Nanobody designs against a DUF5611 domain-containing protein

The binder covered a largely helical surface of the DUF5611 domain-containing protein from Methanomicrobiales, together with an adjoining strand and nearby loops. Hydrophobic and charged side chains lay side by side there. All structures and binding effects described here were predicted by computation, and none was measured in a laboratory.

Target sequence: MQEYPIKRGLTKDLETRAVSELKNCFGVAPEKTGKGYRIAFGALKRLDVIIGAGGKTVTIDTESDLSATDVVIIDTNKRFRKFLDAVTGFSTKERVKRAKSAAEG

Starting nanobody (VHH): QVQLVESGGGLVQAGGSLRLSCAASGSIFYDQSVGWYRQAPGKQRELVAAIFVFGSTNYADSVKGRFTISRDNAKNTVYLQMNSLKPGDTAVYYCNLRDYDGSVAKDYWGQGTQVTVSS

Predicted starting complex, target first:
């Protein structure tokens, strides 16, 4: 389970954007759960997306399909990365850079 | 190119604890699986613990409840906390990173660190 910050200016519509980007990136309609939204796709037996208070964060919890081939994992990962980029407003590189800066040195 | 450097191995008495570290150069953990494998003399290398590219963890049955894998993205470091060590845990422990950011998955391996558990 990992929490991701949402870029300033993108917090207001987080829930609507998360639902639409799950459909856009993975091609499947999410199921509403008690804590958020759920899909299954490719190498993900389960991807749960939990909307943080005030739209300031999104929490991702997953269960991986350990039998998935590398081809399936690569495709699923590209879609997952695209989803995180669209929902958070940060690229993968920006998310890594921000994590390093926040870890007071 | 990714480089992996393990540390933290050594000699410990049964029931003791060790923490292994694996420092990765320049990698982005969000696009990669990271993990620990071990190989005892005369045996095949086996998975000990992994954090998959999507963030879920997997443990070998023989280490569940005793070993904990974690990562610190700010330090590009993966840890293996090994508690309640047994002589059967004696092996060379290898850090692995599997990168899925291309058209073909690529494996990177560290040089290994020896863990010896005395009875």
């Amino acid at each position: 389970m990992q929490e991701y910050p949402i870029k300033r200016g993108l917090t207001k519509d987080l829930e609507t954007r998360a639902v639409s980007e799950l459909k856009n990136c993975f091609g499947v309609a999410p199921e509403k759960t008690g804590k958020g939204y759920r899909i299954a796709f490719g190498a993900l037996k389960r991807l749960d997306v939990i909307i943080g208070a005030g739209g300031k964060t999104v929490t991702i919890d997953t269960e991986s399909d350990l039998s998935a081939t590398d081809v399936v994992i690569i495709d699923t990962n590209k879609r997952f990365r695209k989803f995180l980029d669209a929902v958070t407003g940060f690229s993968t590189k920006e998310r890594v850079k921000r994590a390093k800066s926040a870890a007071e040195g | 190119q990714v480089q992996l450097v393990e540390s933290g191995g050594g000699l410990v008495q049964a029931g003791g604890s060790l923490r292994l570290s694996c420092a990765a150069s320049g990698s982005i953990f969000y696009d990669q699986s990271v993990g620990w494998y071990r190989q005892a003399p005369g045996k095949q290398r086996e998975l000990v613990a992994a954090i998959f590219v999507f963030g879920s963890t997997n443990y070998a049955d023989s280490v569940k409840g005793r070993f904990t894998i974690s990562r610190d993205n700010a330090k590009n470091t993966v840890y293996l906390q090994m508690n309640s060590l047994k002589p059967g845990d004696t092996a060379v422990y290898y850090c692995n990173l599997r990168d899925y950011d291309g058209s073909v998955a690529k494996d990177y391996w560290g040089q290994g660190t020896q863990v010896t558990v005395s009875s």

Residues are numbered sequentially along each chain, without an antibody scheme. Each design was made from the best one so far, called the template, and compared with it. All substitutions were in the binder.

Design 1. The binder with Phe54Lys/Gly102Leu/Ala105Ser was predicted to underperform the template by a wide margin. It could not be placed reliably on the target. Phe54 in CDR2 had nestled among target Ala43, Leu44, Thr62, Thr76, Asn77 and Phe80, with a backbone hydrogen bond to Thr62. In CDR3, Gly102 had skimmed the surface and Ala105 had rested against target Asp70. Burying a charge in place of the ring was probably costly, though the three effects were not separated.

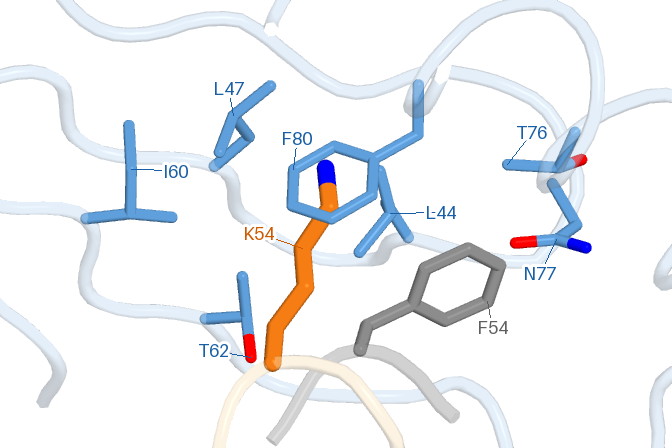
Phe54Lys overlaid on the template's pose near target Leu44, Thr62 and Phe80, with the old side chain gray, the new one orange and target residues blue. Each close-up shows one of several predicted models, with close polar atoms joined by dashes; only those that persist from model to model count as bonds in the text.

Design 2. The Phe54Leu/Gly102Phe/Ala105Phe variant was dropped, with far worse predicted binding. It too lacked a dependable pose. Position 54 stayed hydrophobic but lost its ring, while two small CDR3 residues near target Ile74 and Asp70 became bulky. A poorly filled pocket, crowding at CDR3, or both could have been responsible.

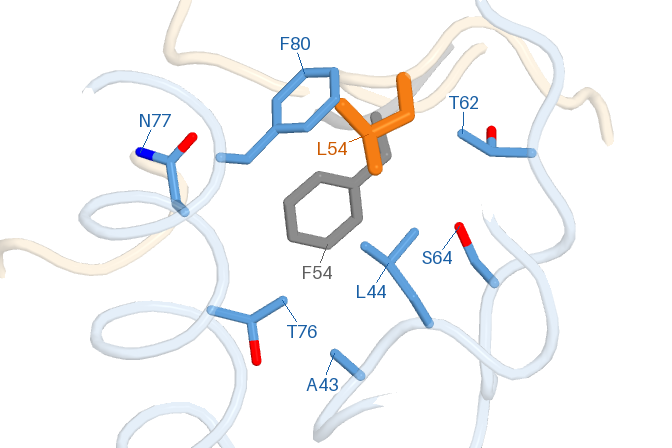
Phe54Leu overlaid on the template's pose, with target Ala43, Leu44, Thr62 and Phe80.

Design 3. Against the target, the Arg98Met variant was predicted to perform far worse than the template. Arg98 in CDR3 had formed a salt bridge with Asp70 on a target helix. Methionine is long and flexible but uncharged, and with it the binding position became uncertain. This single substitution suggested that the charge pair helped anchor the binder.

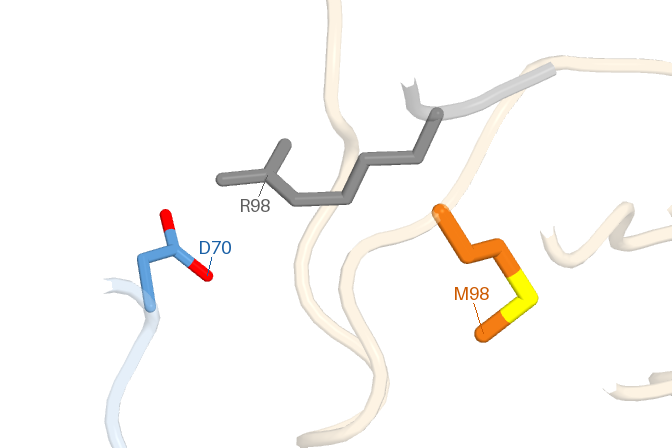
Arg98Met overlaid on the template's pose beside target Asp70.

Design 4. According to the prediction, Arg98Tyr made the binder much worse at holding the target. No trustworthy arrangement of the complex emerged. Tyrosine can donate a hydrogen bond but has no positive charge to offer target Asp70, which again pointed to a need for the salt bridge.

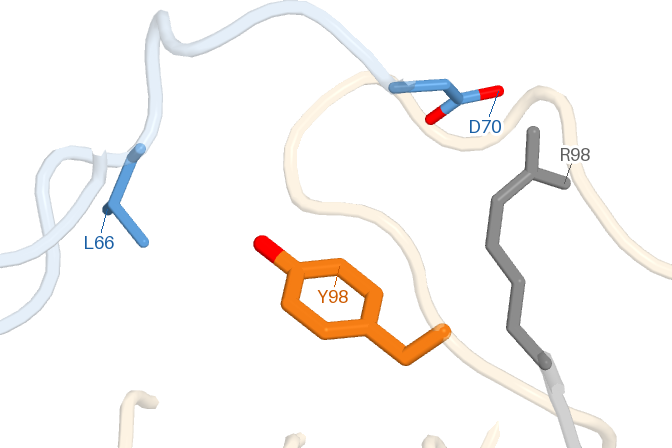
Arg98Tyr overlaid on the template's pose near target Leu66 and Asp70.

Design 5. The binder with Phe54Leu alone was predicted to underperform the template. Leucine kept contact with target Thr62 and Phe80 but lost Ala43, Leu44, Thr76, Asn77 and the backbone hydrogen bond. Elsewhere, binder Ser56 gained a hydrogen bond to the backbone of target Ser64, and binder Tyr30 left target Arg95. The pocket appeared to need the breadth of an aromatic ring as well as its hydrophobicity.

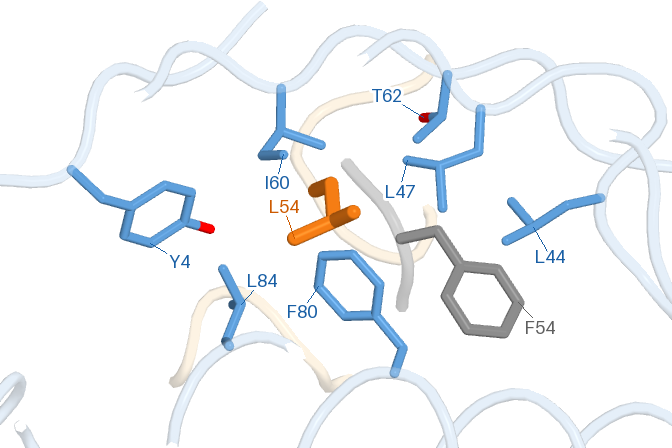
Phe54Leu among target Leu44, Leu47, Ile60, Thr62 and Phe80.

Design 6. The Tyr30Asn/Phe52Leu/Ser103Ile variant was set aside, as its computed binding was far worse. Tyr30 in CDR1 had lain along target Thr92, Arg95 and Val96, Phe52 in CDR2 had met target Leu66, and Ser103 in CDR3 had grazed target Ile74. Two aromatic contacts were altered at once, and with no reliable pose the loss could not be traced to one position.

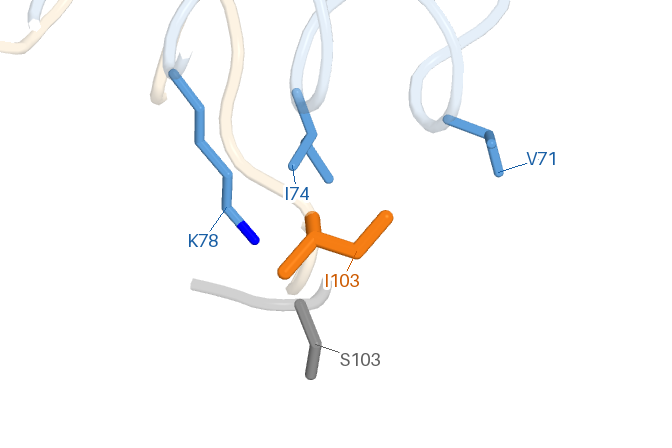
Ser103Ile overlaid on the template's pose near target Val71, Ile74 and Lys78.

Design 7. Against the target, the Ile28Lys/Arg98Tyr/Val104Ala variant performed far worse than the template in the prediction. In CDR1, Ile28 had leaned on target Val96, whereas Lys28 sat near target Lys100, where like charges would be expected to repel. Tyr98 touched target Asp70 and hydrogen-bonded to it, apparently a poor replacement for the salt bridge. Ala104 lost valine's faint contact with target Ile74, and binder Tyr30 and Ala105 slipped off target Arg95 and Asp70, respectively.

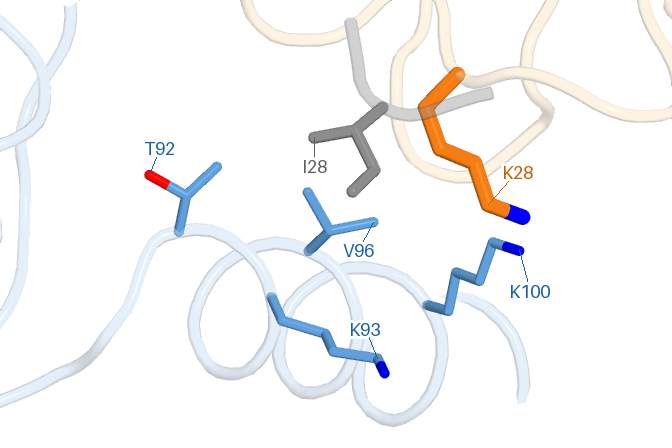
Ile28Lys near target Thr92, Lys93, Val96 and Lys100.

Design 8. According to the prediction, Phe52Leu made the binder better at holding the target. Phenylalanine had pressed against target Leu66, while leucine only brushed Leu66 and Ser64. Binder Asp31 gained a hydrogen bond to target Asn77, and binder Ile28 lost its contact with target Val96. These contacts did not clearly explain the gain, though a smaller side chain may have let the binder settle differently. This design became the template.

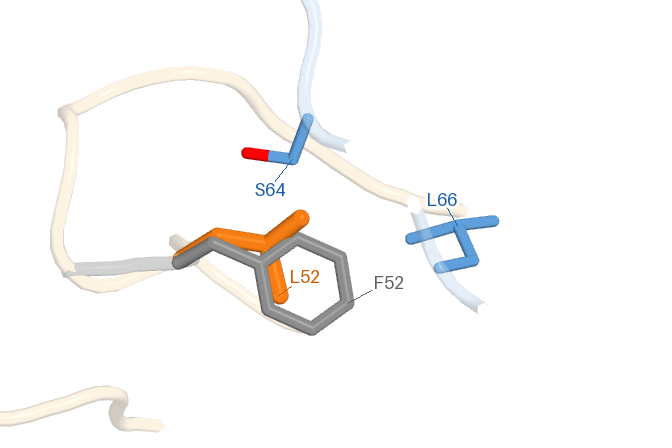
Phe52Leu beside target Ser64 and Leu66.

Design 9. The binder with Asp31Gly/Ser56Asp/Asp101Ser was predicted to outbind the template by a wide margin. Ser56 in CDR2 had only skimmed target Thr62 and Ser64. Asp56 lay against the strand from Thr62 through Glu63 to Ser64 and hydrogen-bonded to both the side chain and the backbone of Ser64, a role well suited to a carboxylate. Gly31 gave up a hydrogen bond to target Asn77 and a salt bridge with target Arg81. Ser101 lightly touched those two residues, where Asp101 had made no lasting contact in this template. Asp56 was a plausible source of the gain but was not tested alone. All three substitutions were carried forward.

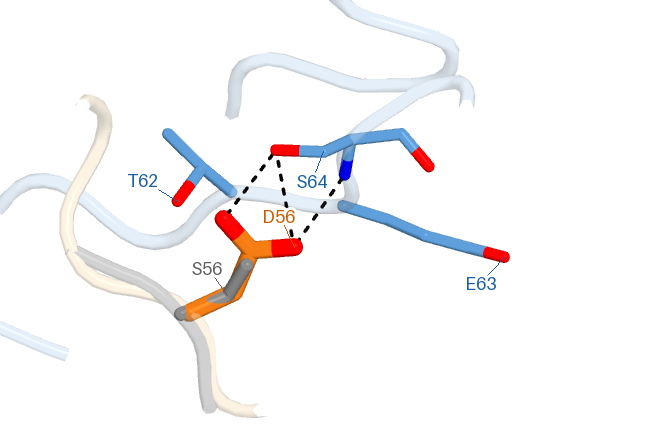
Ser56Asp beside target Thr62, Glu63 and Ser64.

Design 10. The Ile28Asp/Ser33Thr/Val104Thr variant brought neither gain nor loss in predicted binding. Asp28 rested on target Val96 as isoleucine had, position 33 still had no stable contact, and Thr104 grazed target Ile74 much like valine. The contacts were essentially unchanged, and the template was retained.

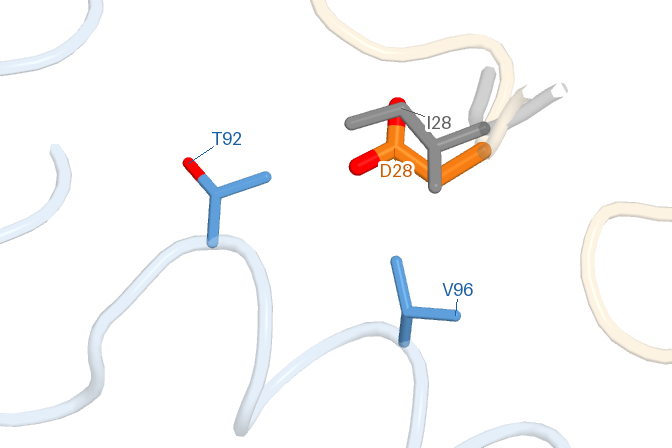
Ile28Asp near target Thr92 and Val96.

Design 11. Against the target, the Ile28Asp/Ser103Glu/Val104Thr variant was predicted to perform on par with the template. Asp28 loosened the contact with target Val96. Glu103 came within reach of target Lys78 without forming a salt bridge, and both it and Thr104 stayed at the fringe of target Ile74. These peripheral positions seemed to tolerate polar side chains.

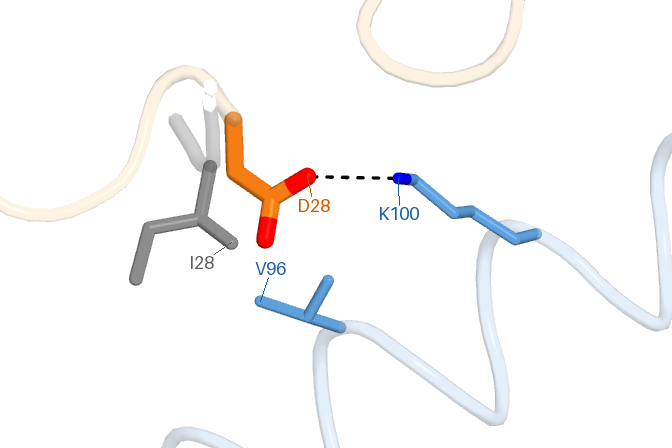
Ile28Asp near target Val96 and Lys100.

Design 12. According to the prediction, Gly31Leu/Asp56Ser/Gly102Ser left the binder far worse at holding the target. Ser56 kept a hydrogen bond to target Ser64 but lost the one to its backbone, along with the close fit against the strand. Leu31 added contact with target Arg81, and Ser102 brushed target Ile74 but no longer Lys78. The result was consistent with an important role for Asp56, although replacing two glycines could also have strained the loops.

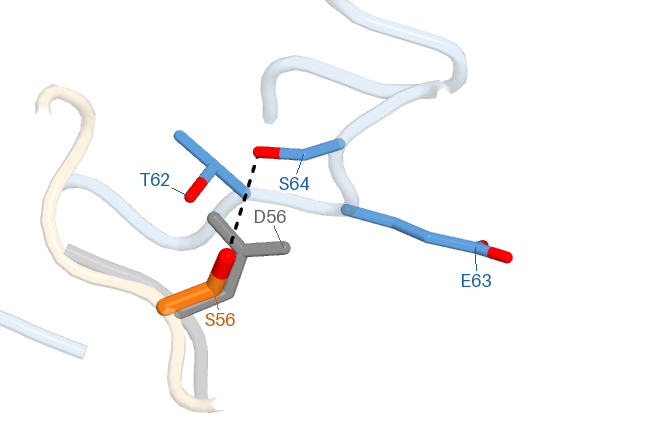
Asp56Ser beside target Thr62, Glu63 and Ser64.

Design 13. The binder with Leu52Tyr/Tyr100Asn/Ala105Leu fell far short of the template in predicted binding. Tyr100 in CDR3 had covered target Asp70, Ile73 and Ile74. Asn100 instead hydrogen-bonded to target Asn77, and Leu105 spread over the vacated patch. Tyr52 pressed on target Ser64 and Leu66, while binder Asn58 lost Leu66 and binder Tyr30 gained a hydrogen bond to target Arg95. The new contacts may not have compensated for losing the ring at 100, or renewed bulk at 52 may have interfered.

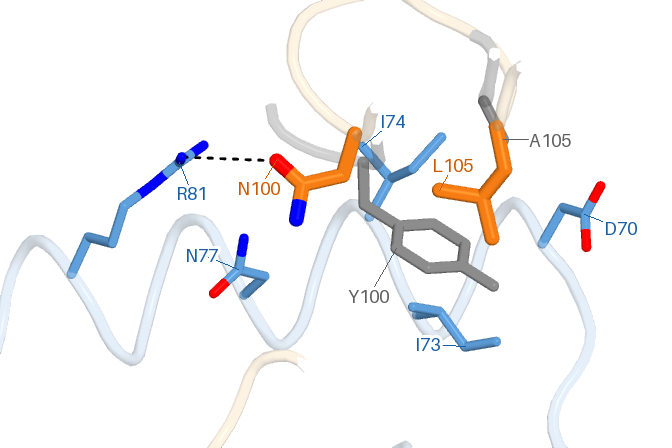
Tyr100Asn and Ala105Leu with target Asp70, Ile73, Ile74 and Asn77.

Design 14. The Ile28Arg/Tyr30Lys/Arg98Pro variant was discarded for far worse predicted binding. Its position on the target was unresolved. Two positive charges replaced residues that had rested on the target helix bearing Arg95, Val96 and Lys100, which was already basic. Proline also removed the salt bridge to target Asp70 and may have distorted CDR3. Any of these could have contributed.

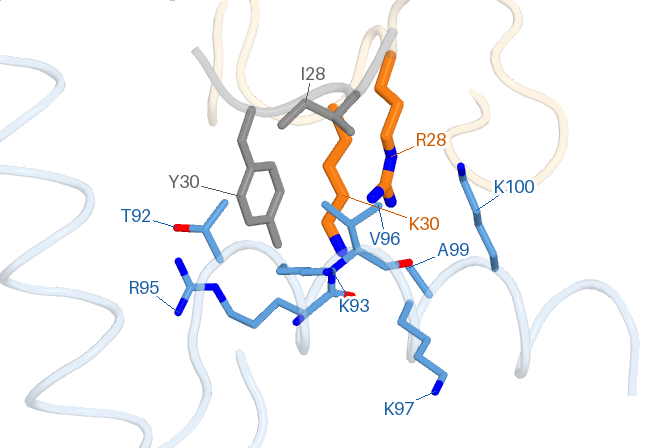
Tyr30Lys and Ile28Arg overlaid on the template's pose near target Arg95, Val96 and Lys100.

Design 15. Against the target, the Ile28Asp variant was computed to perform about as well as the template. Aspartate made only a glancing contact with target Val96 and formed no salt bridge. Isoleucine's hydrophobic contact therefore seemed dispensable, but the negative charge alone offered no evident benefit.

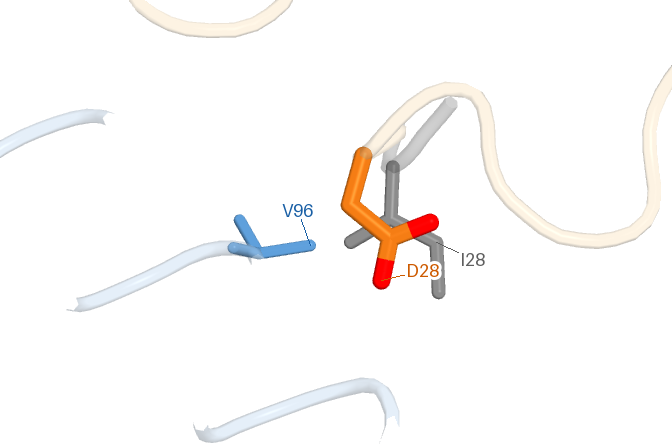
Ile28Asp beside target Val96.

Design 16. According to the prediction, Gly31Asp/Asp56Ala/Ser101Asn made the binder much worse at holding the target. Ala56 lost the hydrogen bonds to target Ser64 and hardly reached it. Asp31 grazed target Tyr4 without recovering its earlier salt bridge. Asn101 hydrogen-bonded to target Asn77 and Arg81, yet this did not rescue the design. As in design 12, a large loss accompanied the replacement of both Asp56 and Gly31.

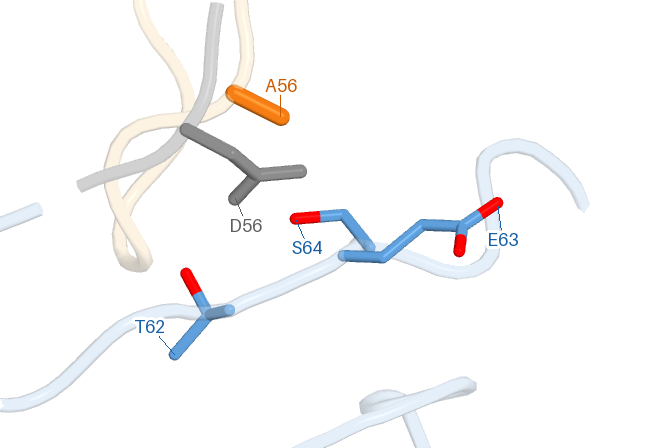
Asp56Ala beside target Thr62, Glu63 and Ser64.

Design 17. The binder with Ile28Asp/Phe29Val/Gln32Lys was predicted to outbind the template. This time Asp28 both rested on target Val96 and formed a salt bridge with target Lys100. Positions 29 and 32 made no stable target contact before or after. Binder Tyr30 traded target Thr92 for Ala99, which framework Asn73 also reached. Since Ile28Asp alone had been neutral, its CDR1 neighbors may have repositioned the loop so that the charges could pair. All three substitutions were kept.

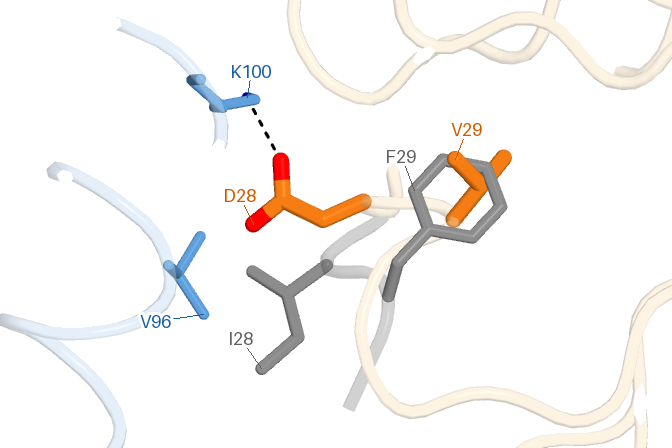
Ile28Asp and Phe29Val with target Val96 and Lys100.

Design 17 was the best overall, combining its substitutions with those of designs 8 and 9. It had a confidently modelled interface and was predicted to bind far better than the starting nanobody.

Final sequence: QVQLVESGGGLVQAGGSLRLSCAASGSDVYGKSVGWYRQAPGKQRELVAAILVFGDTNYADSVKGRFTISRDNAKNTVYLQMNSLKPGDTAVYYCNLRDYSGSVAKDYWGQGTQVTVSS

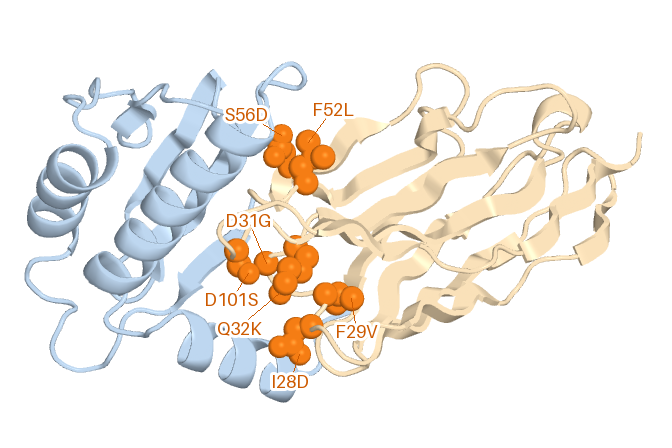
The final complex, with the target pale blue, the binder pale orange and side chains that differ from the start shown as orange spheres.

For this target, the predictions most clearly favored two binder residues: an aromatic Phe54 filling the pocket around target Leu44, Thr62 and Phe80, and a positive Arg98 paired with target Asp70. Evidence from combined substitutions also supported Asp56 as a hydrogen-bond acceptor for target Ser64, alongside Gly31 and Ser101. It likewise supported the rings of Tyr30, on target Arg95, Val96 and Ala99, and Tyr100, on target Asp70, Ile73 and Ile74. Leucine was preferred to phenylalanine at binder position 52, and Asp28 paired with target Lys100 when accompanied by Val29 and Lys32.

The predictions argued against shrinking the side chain at binder position 54 or neutralizing position 98. Less directly, they disfavored removing Asp56 or either tyrosine ring, adding bulk at 102 or 105, and placing positive charge at 28 or 30, opposite the target's basic helix.